Target, the bacillithiol system redox-active protein YtxJ from Bacteroidota: MGWFSTNNKSSFNWLVIQDDLSYGEAIQKSYEEKVLIFKHSTRCSISSMALNRIESNEPAQIKACYYLDLIKYRSISNKIEVDFQVKHESPQVLVIENGKCIYHTSHNDISWSKIP

Starting antibody Fv, numbered sequentially along each chain: VH: QVQLVQSGAEVKKPGSSVKVSCKASGGTSNDYFISWVRQAPGQGLEYLGEVDSYDGKINYNKKFKGRVTITADKSTSTAYMELSSLRSEDTAVYYCAREDLPDNGSDDYPDYWGQGTMVTVSS VL: DVVMTQSPLSLPVTLGQPASISCRSSQSLFDRFDNGFLNWFQQRPGQSPRRLIYKVSIRDSGVPDRFSGSGSGTDFTLKISRVEAEDVGVYYCMQEKSTPFTFGQGTKLEIK

Predicted complex (target, then binder):
Amino acid sequence: MGWFSTNNKSSFNWLVIQDDLSYGEAIQKSYEEKVLIFKHSTRCSISSMALNRIESNEPAQIKACYYLDLIKYRSISNKIEVDFQVKHESPQVLVIENGKCIYHTSHNDISWSKIP
Amino acid sequence: QVQLVQSGAEVKKPGSSVKVSCKASGGTSNDYFISWVRQAPGQGLEYLGEVDSYDGKINYNKKFKGRVTITADKSTSTAYMELSSLRSEDTAVYYCAREDLPDNGSDDYPDYWGQGTMVTVSS
Amino acid sequence: DVVMTQSPLSLPVTLGQPASISCRSSQSLFDRFDNGFLNWFQQRPGQSPRRLIYKVSIRDSGVPDRFSGSGSGTDFTLKISRVEAEDVGVYYCMQEKSTPFTFGQGTKLEIK
Repeated sequence: MGWFSTNNKSSFNWLVIQDDLSYGEAIQKSYEEKVLIFKHSTRCSISSMALNRIESNEPAQIKACYYLDLIKYRSISNKIEVDFQVKHESPQVLVIENGKCIYHTSHNDISWSKIP
Repeated sequence: QVQLVQSGAEVKKPGSSVKVSCKASGGTSNDYFISWVRQAPGQGLEYLGEVDSYDGKINYNKKFKGRVTITADKSTSTAYMELSSLRSEDTAVYYCAREDLPDNGSDDYPDYWGQGTMVTVSS
Repeated sequence: DVVMTQSPLSLPVTLGQPASISCRSSQSLFDRFDNGFLNWFQQRPGQSPRRLIYKVSIRDSGVPDRFSGSGSGTDFTLKISRVEAEDVGVYYCMQEKSTPFTFGQGTKLEIK
């Protein structure tokens, strides 16, 4: 089944976390397949570079990729730190499987080659 | 309503440093950015850098890398910008600006500016 | 760095007439979700800058509705539907898509 929306600069499809409901949906999705959560800072060049790096290489293993604006939604970013016991970093990637964080990394280490 | 009050005008010699303060009053947010912007006489605005109050991350304009230090003291609600190795072209009015981030995902991002601090660099 | 170019740099206007200021960026100021990162500032003579418009088109609180912003991609416009005497000053666009944040050169609005 195809998507009806496209991005000319990127074929990458982000699901957006913007409230407790969409955050909960991401966690529920992790019981069906691996989920990637990208915590992005709109005010940080390292975060923009890491985001572009993720968007330019698409692994077959994780298709449910969620984007969180950690500047706009700091309360959700804080909830992620508490829920998974992962110290906040900016930018940060978390891989969630069956409601548990199985991998996380940050800053310049964010790349598909390191994501399980 | 936040008000930003900056320290007074400074006259400095080339090669010295200046430290400008910016004290906030009336604010309730613990989540904000403090930015520093300067304006040379008769010229436009130039961004120096900013600090995120949440994680302390600082973004400097690379033009000023190594000469600008931005700090904040939350106990006194005061931010500081220090510019070292002063040159005559650093003569400008220096402004602090604060952008308070709402803690609810609102698009309402209040923006506040200090009165400016004139720094004159002359031999 | 993202270069911001304003036009015109000097704008004499008759009271009560419209004014239009253009701003162009060296790269798109929109993210992948169509959020635009372009602000407009006003600096009245002898005063600190004041933000008028953020996110391309959203007026700050207390800004009269005669001010409006629009734009897409790299091209942006600030419009004043009827210029008043208090509108005299310099207007700056500023991008906050990519650090370091950068301003246009300014447009000096004067009453002729």

All structures and binding effects here are computed, not measured.

## Candidate 1

With methionine in place of heavy-chain Glu99, does the binder hold the target any differently?

Prediction: Yes, it holds on better. A salt bridge to target Arg43 gives way to packing against it, while heavy-chain Leu101 gains contact with target Ile71 and light-chain Phe37 with target Thr42. Heavy-chain Glu50 and light-chain Glu96 already pair with Arg43, so nonpolar contact may be worth more than another charge. This becomes the reference, the design to build on and compare against.

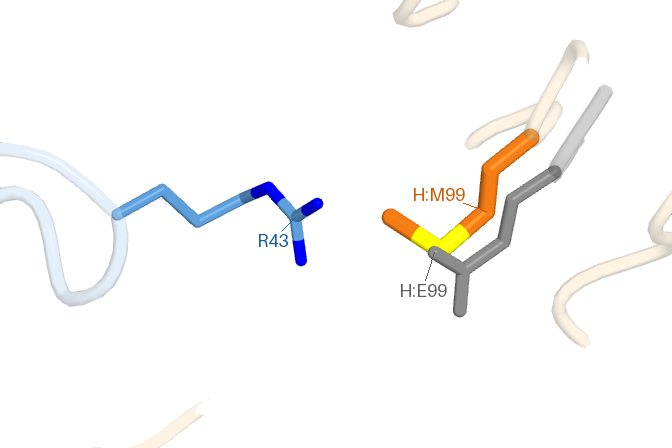
Heavy-chain Glu99 (old, gray) and methionine (new, orange) with target Arg43 (blue). Here and below, any dashes link polar atoms that lie close in one sampled model; the discussion ignores those that don't recur across predictions.

## Candidate 2

Relative to the reference, does leucine in place of heavy-chain Asn59 make a tighter or looser binder?

Prediction: Much looser. Asn59 hydrogen-bonds to the backbone of target Arg43. Leucine's side chain cannot, a likely cause, though the candidate has no reliable pose to inspect.

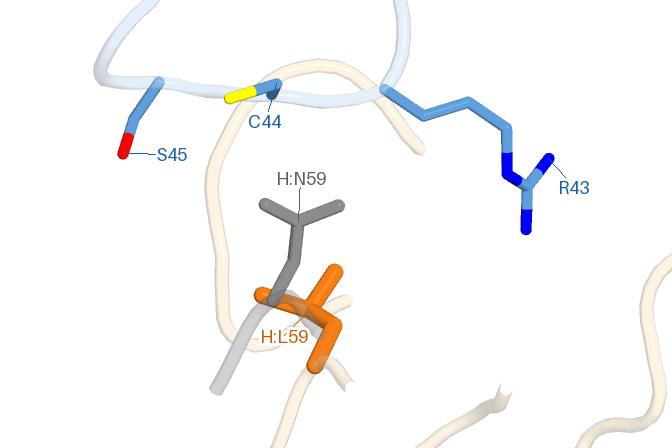
Leucine replacing heavy-chain Asn59, with target Arg43, Cys44 and Ser45.

## Candidate 3

Does serine in place of heavy-chain Met99 bring stronger binding?

Prediction: No, binding weakens. Serine seems too short to cover target Arg43 as methionine does and makes no lasting contact. Heavy-chain Leu101 also loses target Ile71.

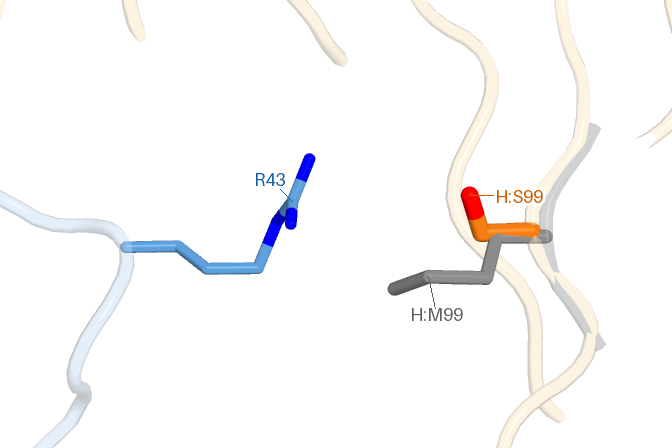
Serine replacing heavy-chain Met99, with target Arg43.

## Candidate 4

If we put glutamate in place of heavy-chain Met99 and phenylalanine in place of heavy-chain Tyr109, does the hold change?

Prediction: Yes, it loosens. The salt bridge to target Arg43 returns, but position 109 stops grazing target Lys72 and light-chain Phe37 leaves target Thr42. Candidate 1 suggests that restoring glutamate could explain the loss; phenylalanine's share is unknown.

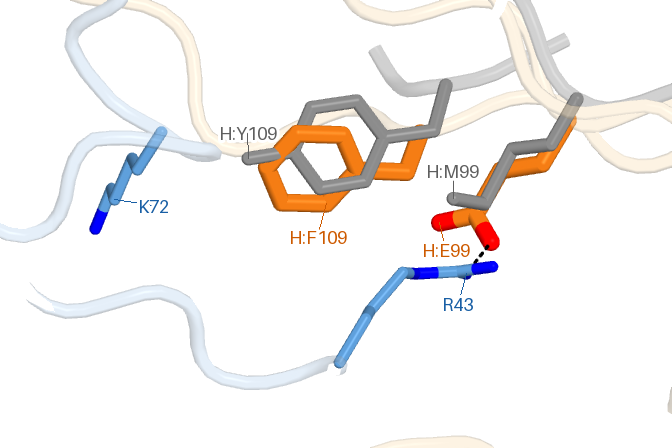
Glutamate and phenylalanine replacing heavy-chain Met99 and Tyr109, with target Arg43 and Lys72.

## Candidate 5

Is binding tighter or looser with tyrosine in place of light-chain Arg32?

Prediction: Far looser. Arg32 hydrogen-bonds to the target backbone at Ser10 and Phe12, rests against target Phe12 and Trp14, and forms a salt bridge with target Glu55. The candidate cannot be placed with confidence, perhaps because tyrosine lacks the positive charge.

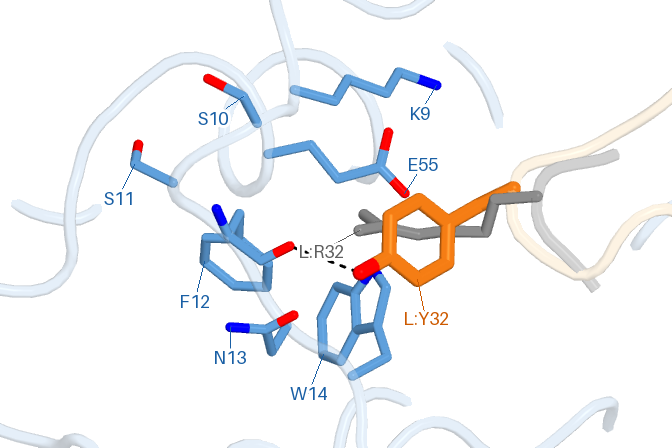
Tyrosine replacing light-chain Arg32, with target Ser10, Phe12, Trp14 and Glu55.

## Candidate 6

Do glutamate in place of heavy-chain Met99 and leucine in place of light-chain Thr99 strengthen binding?

Prediction: No, it weakens sharply. In the reference, Met99 lies against target Arg43 and Thr99 hydrogen-bonds to the backbone of target Ser45. No dependable pose emerges. Losing threonine's hydroxyl may add to the cost of restoring glutamate.

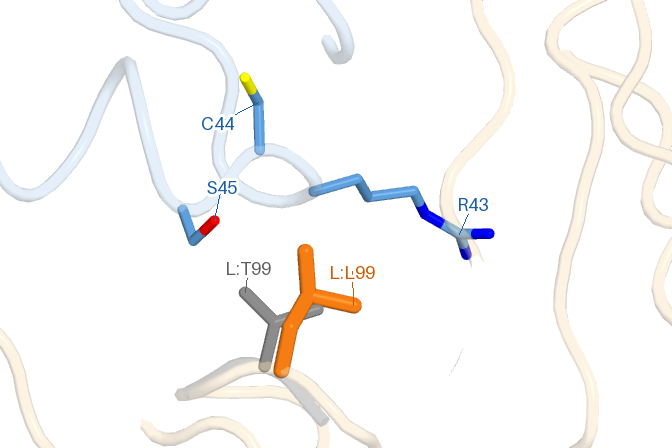
Leucine replacing light-chain Thr99, with target Arg43, Cys44 and Ser45.

## Candidate 7

With glutamate in place of heavy-chain Asp107 and tryptophan in place of light-chain Glu96, is the grip any different?

Prediction: Yes, it is far weaker. Asp107 forms a salt bridge with target Lys72, and Glu96 with target Arg43. One substitution lengthens an acid and the other trades charge for bulk. The resulting pose is uncertain, and either could be responsible.

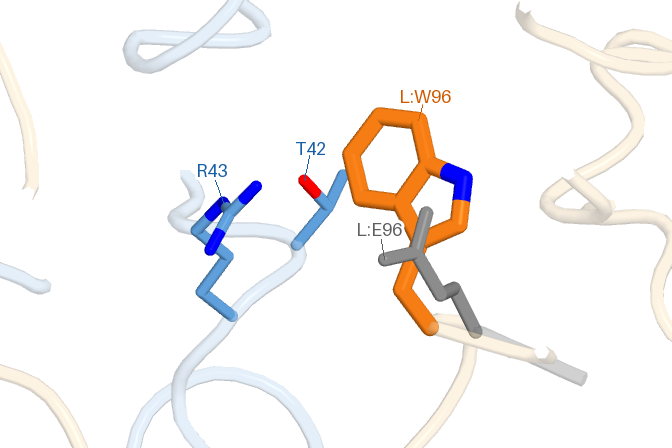
Tryptophan replacing light-chain Glu96, with target Thr42 and Arg43.

## Candidate 8

Do isoleucine in place of heavy-chain Ser35 and tyrosine in place of light-chain Arg32 tighten or loosen binding?

Prediction: They loosen it greatly. Ser35 only brushes target Arg43, whereas Arg32 pairs with target Glu55 and bonds to the target backbone. The new contacts are unclear. Tyrosine alone causes a large loss in candidate 5, so this says little about isoleucine.

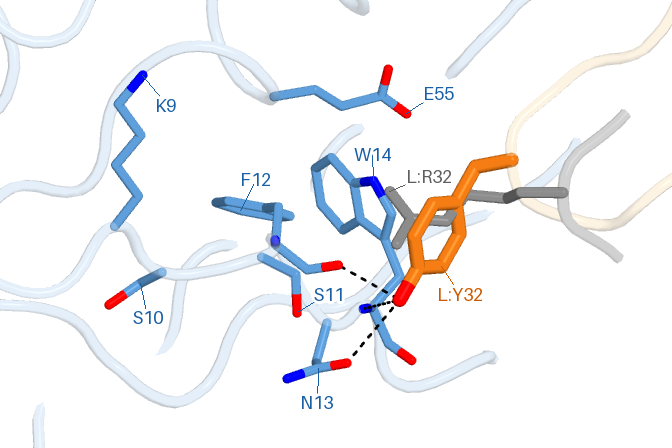
Tyrosine replacing light-chain Arg32, with target Ser10, Phe12, Trp14 and Glu55.

## Candidate 9

Does binding strengthen with tryptophan in place of heavy-chain Asp107 and aspartate in place of light-chain Phe101?

Prediction: No, it becomes much weaker. Target Lys72 loses its acidic partner and target Arg43 an aromatic neighbour, and no trustworthy pose results. Both losses may matter, but their effects cannot be separated.

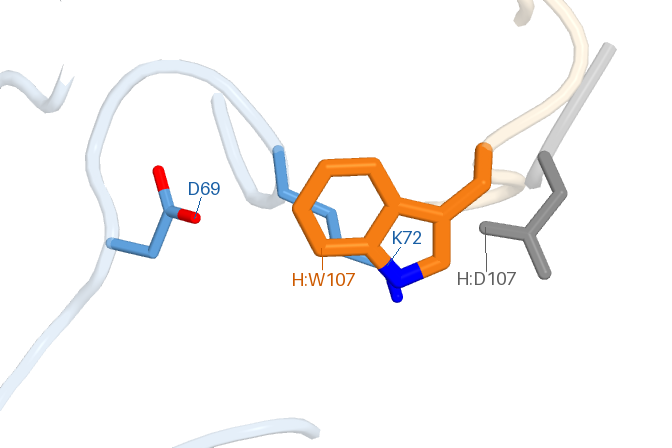
Tryptophan replacing heavy-chain Asp107, overlaid on the reference pose, with target Asp69 and Lys72.

## Candidate 10

If we put glutamine in place of heavy-chain Phe33 and methionine in place of light-chain Phe33, does the binder hold on differently?

Prediction: Yes, far less well. The heavy-chain ring contacts target Arg43 and Ile71; the light-chain ring covers target Trp14, Val16 and Tyr67. Flexible side chains may fit these surfaces poorly, but the pose is unresolved and neither substitution is tested alone.

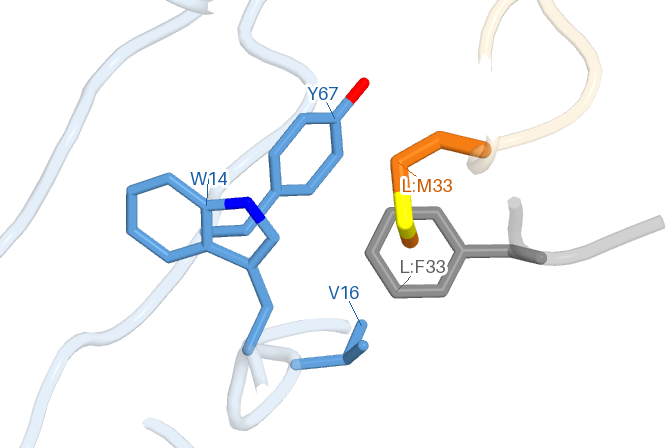
Methionine replacing light-chain Phe33, with target Trp14, Val16 and Tyr67.

## Candidate 11

Is a binder with proline in place of heavy-chain Asn59 tighter or looser than the reference?

Prediction: Looser. The binder adopts a different pose, with no stable target contact from proline. As with leucine, the missing hydrogen bond to the backbone of target Arg43 is a plausible cause.

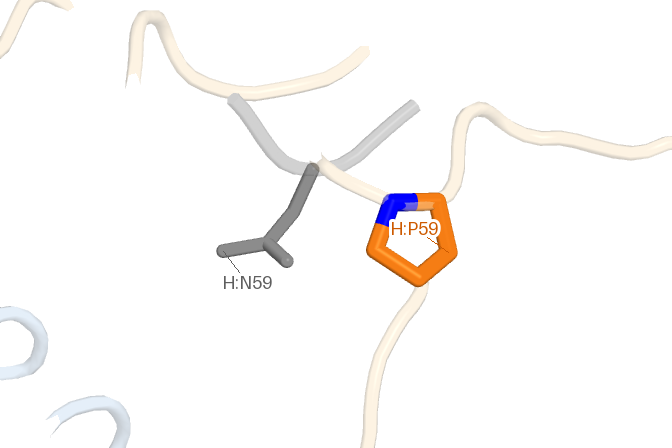
Proline replacing heavy-chain Asn59, with the reference binder overlaid on the new pose.

## Candidate 12

Does lysine in place of heavy-chain Leu101 give stronger binding?

Prediction: No, much weaker. Leucine sits against target Ile71, and a charge may be costly beside that nonpolar side chain. Without a reliable pose, this remains an inference.

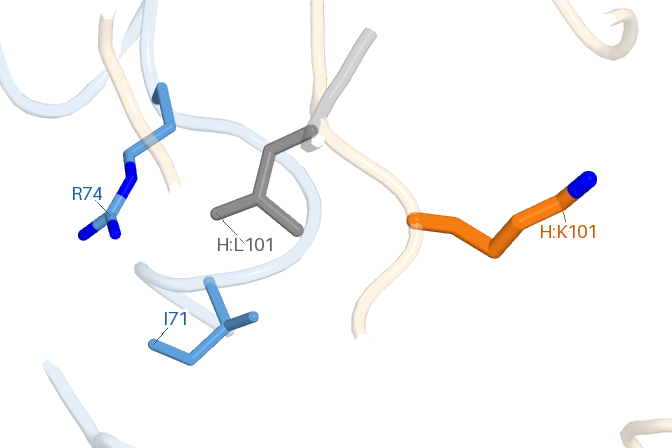
Lysine replacing heavy-chain Leu101, overlaid on the reference pose, with target Ile71 and Arg74.

## Candidate 13

With isoleucine in place of heavy-chain Phe33 and glutamate in place of heavy-chain Asn104, does the hold change?

Prediction: Yes, it improves. Ile33 keeps contact with target Arg43 but not Ile71, and heavy-chain Met99 comes away from Arg43. Glu104 hydrogen-bonds to target Ser75, whereas asparagine has no consistent partner. That bond may outweigh the lost packing, though neither substitution can be credited alone. Both join Met99 in the new reference.

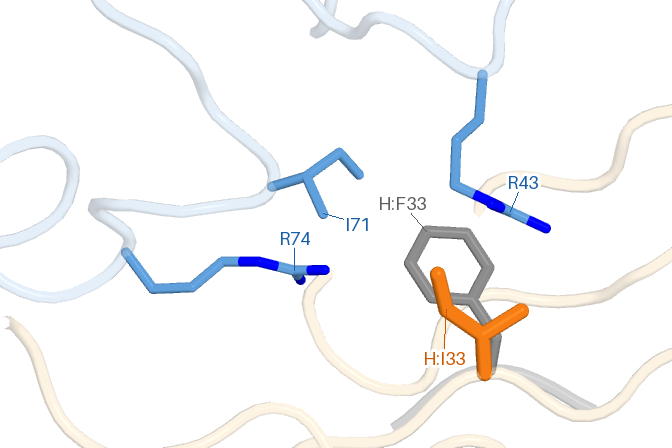
Isoleucine replacing heavy-chain Phe33, with target Arg43, Ile71 and Arg74.

## Candidate 14

Does arginine in place of light-chain Asn35 make a tighter or looser binder?

Prediction: Tighter. Asparagine makes no lasting contact, while arginine hydrogen-bonds to target Tyr67 and forms a salt bridge with target Asp69. Its reach and charge probably explain the gain, even though heavy-chain Leu101 loses target Ile71. This becomes the reference.

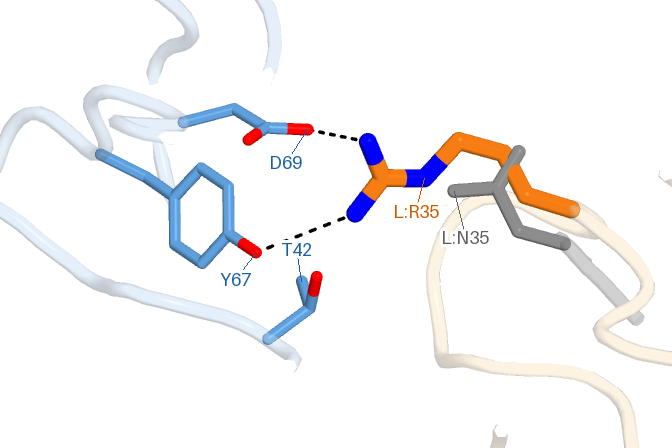
Arginine replacing light-chain Asn35, with target Thr42, Tyr67 and Asp69.

## Candidate 15

Does asparagine in place of light-chain Arg32 bring stronger binding than the reference?

Prediction: No, binding weakens greatly. Packing and a salt bridge with target Glu55 reduce to a hydrogen bond, and the binder shifts. Together with the tyrosine result, this suggests the site needs a long, positive side chain.

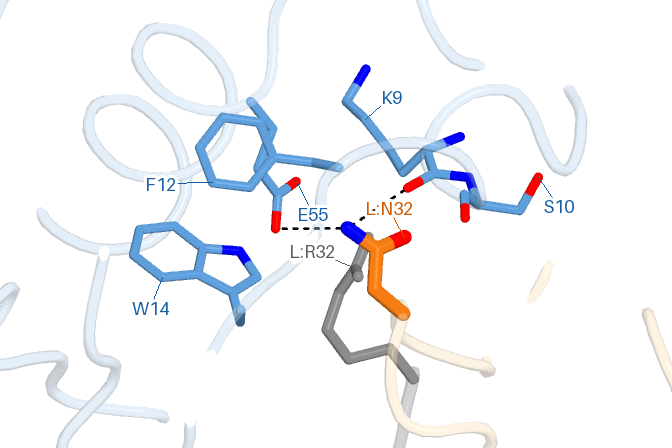
Asparagine replacing light-chain Arg32, with target Phe12, Trp14 and Glu55.

## What the predictions favor

The best design is candidate 14: VH: QVQLVQSGAEVKKPGSSVKVSCKASGGTSNDYIISWVRQAPGQGLEYLGEVDSYDGKINYNKKFKGRVTITADKSTSTAYMELSSLRSEDTAVYYCARMDLPDEGSDDYPDYWGQGTMVTVSS VL: DVVMTQSPLSLPVTLGQPASISCRSSQSLFDRFDRGFLNWFQQRPGQSPRRLIYKVSIRDSGVPDRFSGSGSGTDFTLKISRVEAEDVGVYYCMQEKSTPFTFGQGTKLEIK

It carries heavy-chain Ile33, Met99 and Glu104 and light-chain Arg35. It is predicted to bind far better than the start, with moderate confidence in the modelled interface.

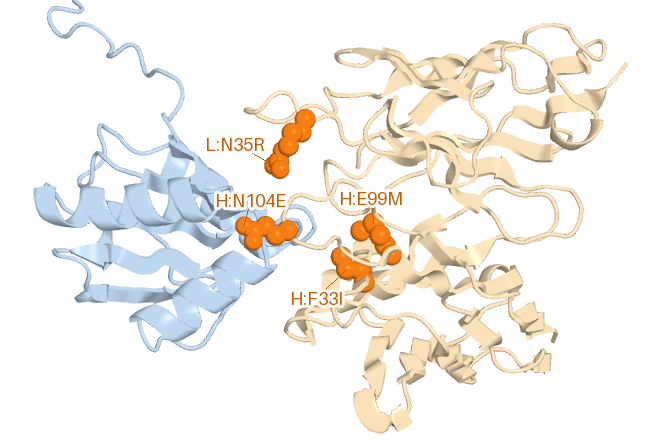
The final complex, with the target pale blue, the binder pale orange and substituted side chains as orange spheres.

The predictions favor surrounding target Arg43 with acids (heavy-chain Glu50, light-chain Glu96), nonpolar side chains (heavy-chain Ile33, light-chain Phe101) and a hydrogen-bond partner for its backbone (heavy-chain Asn59). Methionine beats glutamate and serine at heavy-chain 99, and leucine beats lysine at heavy-chain 101, although neither retains a steady contact that would explain a role in the final design.

Further out, they favor complementary charges: light-chain Arg32 and Arg35 for target Glu55 and Asp69, and heavy-chain Asp52 and Asp107 for target Arg74 and Lys72. The best design also keeps aromatic light-chain Phe33 on target Trp14, Val16 and Tyr67, and heavy-chain Tyr54 against target Arg74 and Asn78, while heavy-chain Glu104 bonds to target Ser75. Of these outer positions, only the arginines are tested individually.

The predictions argue against neutral replacements for light-chain Arg32, nonpolar ones for heavy-chain Asn59 and a positive charge at heavy-chain 101. Paired substitutions also suggest caution about removing the acids facing target Arg43 and Lys72, or putting polar side chains in place of the rings beside Arg43.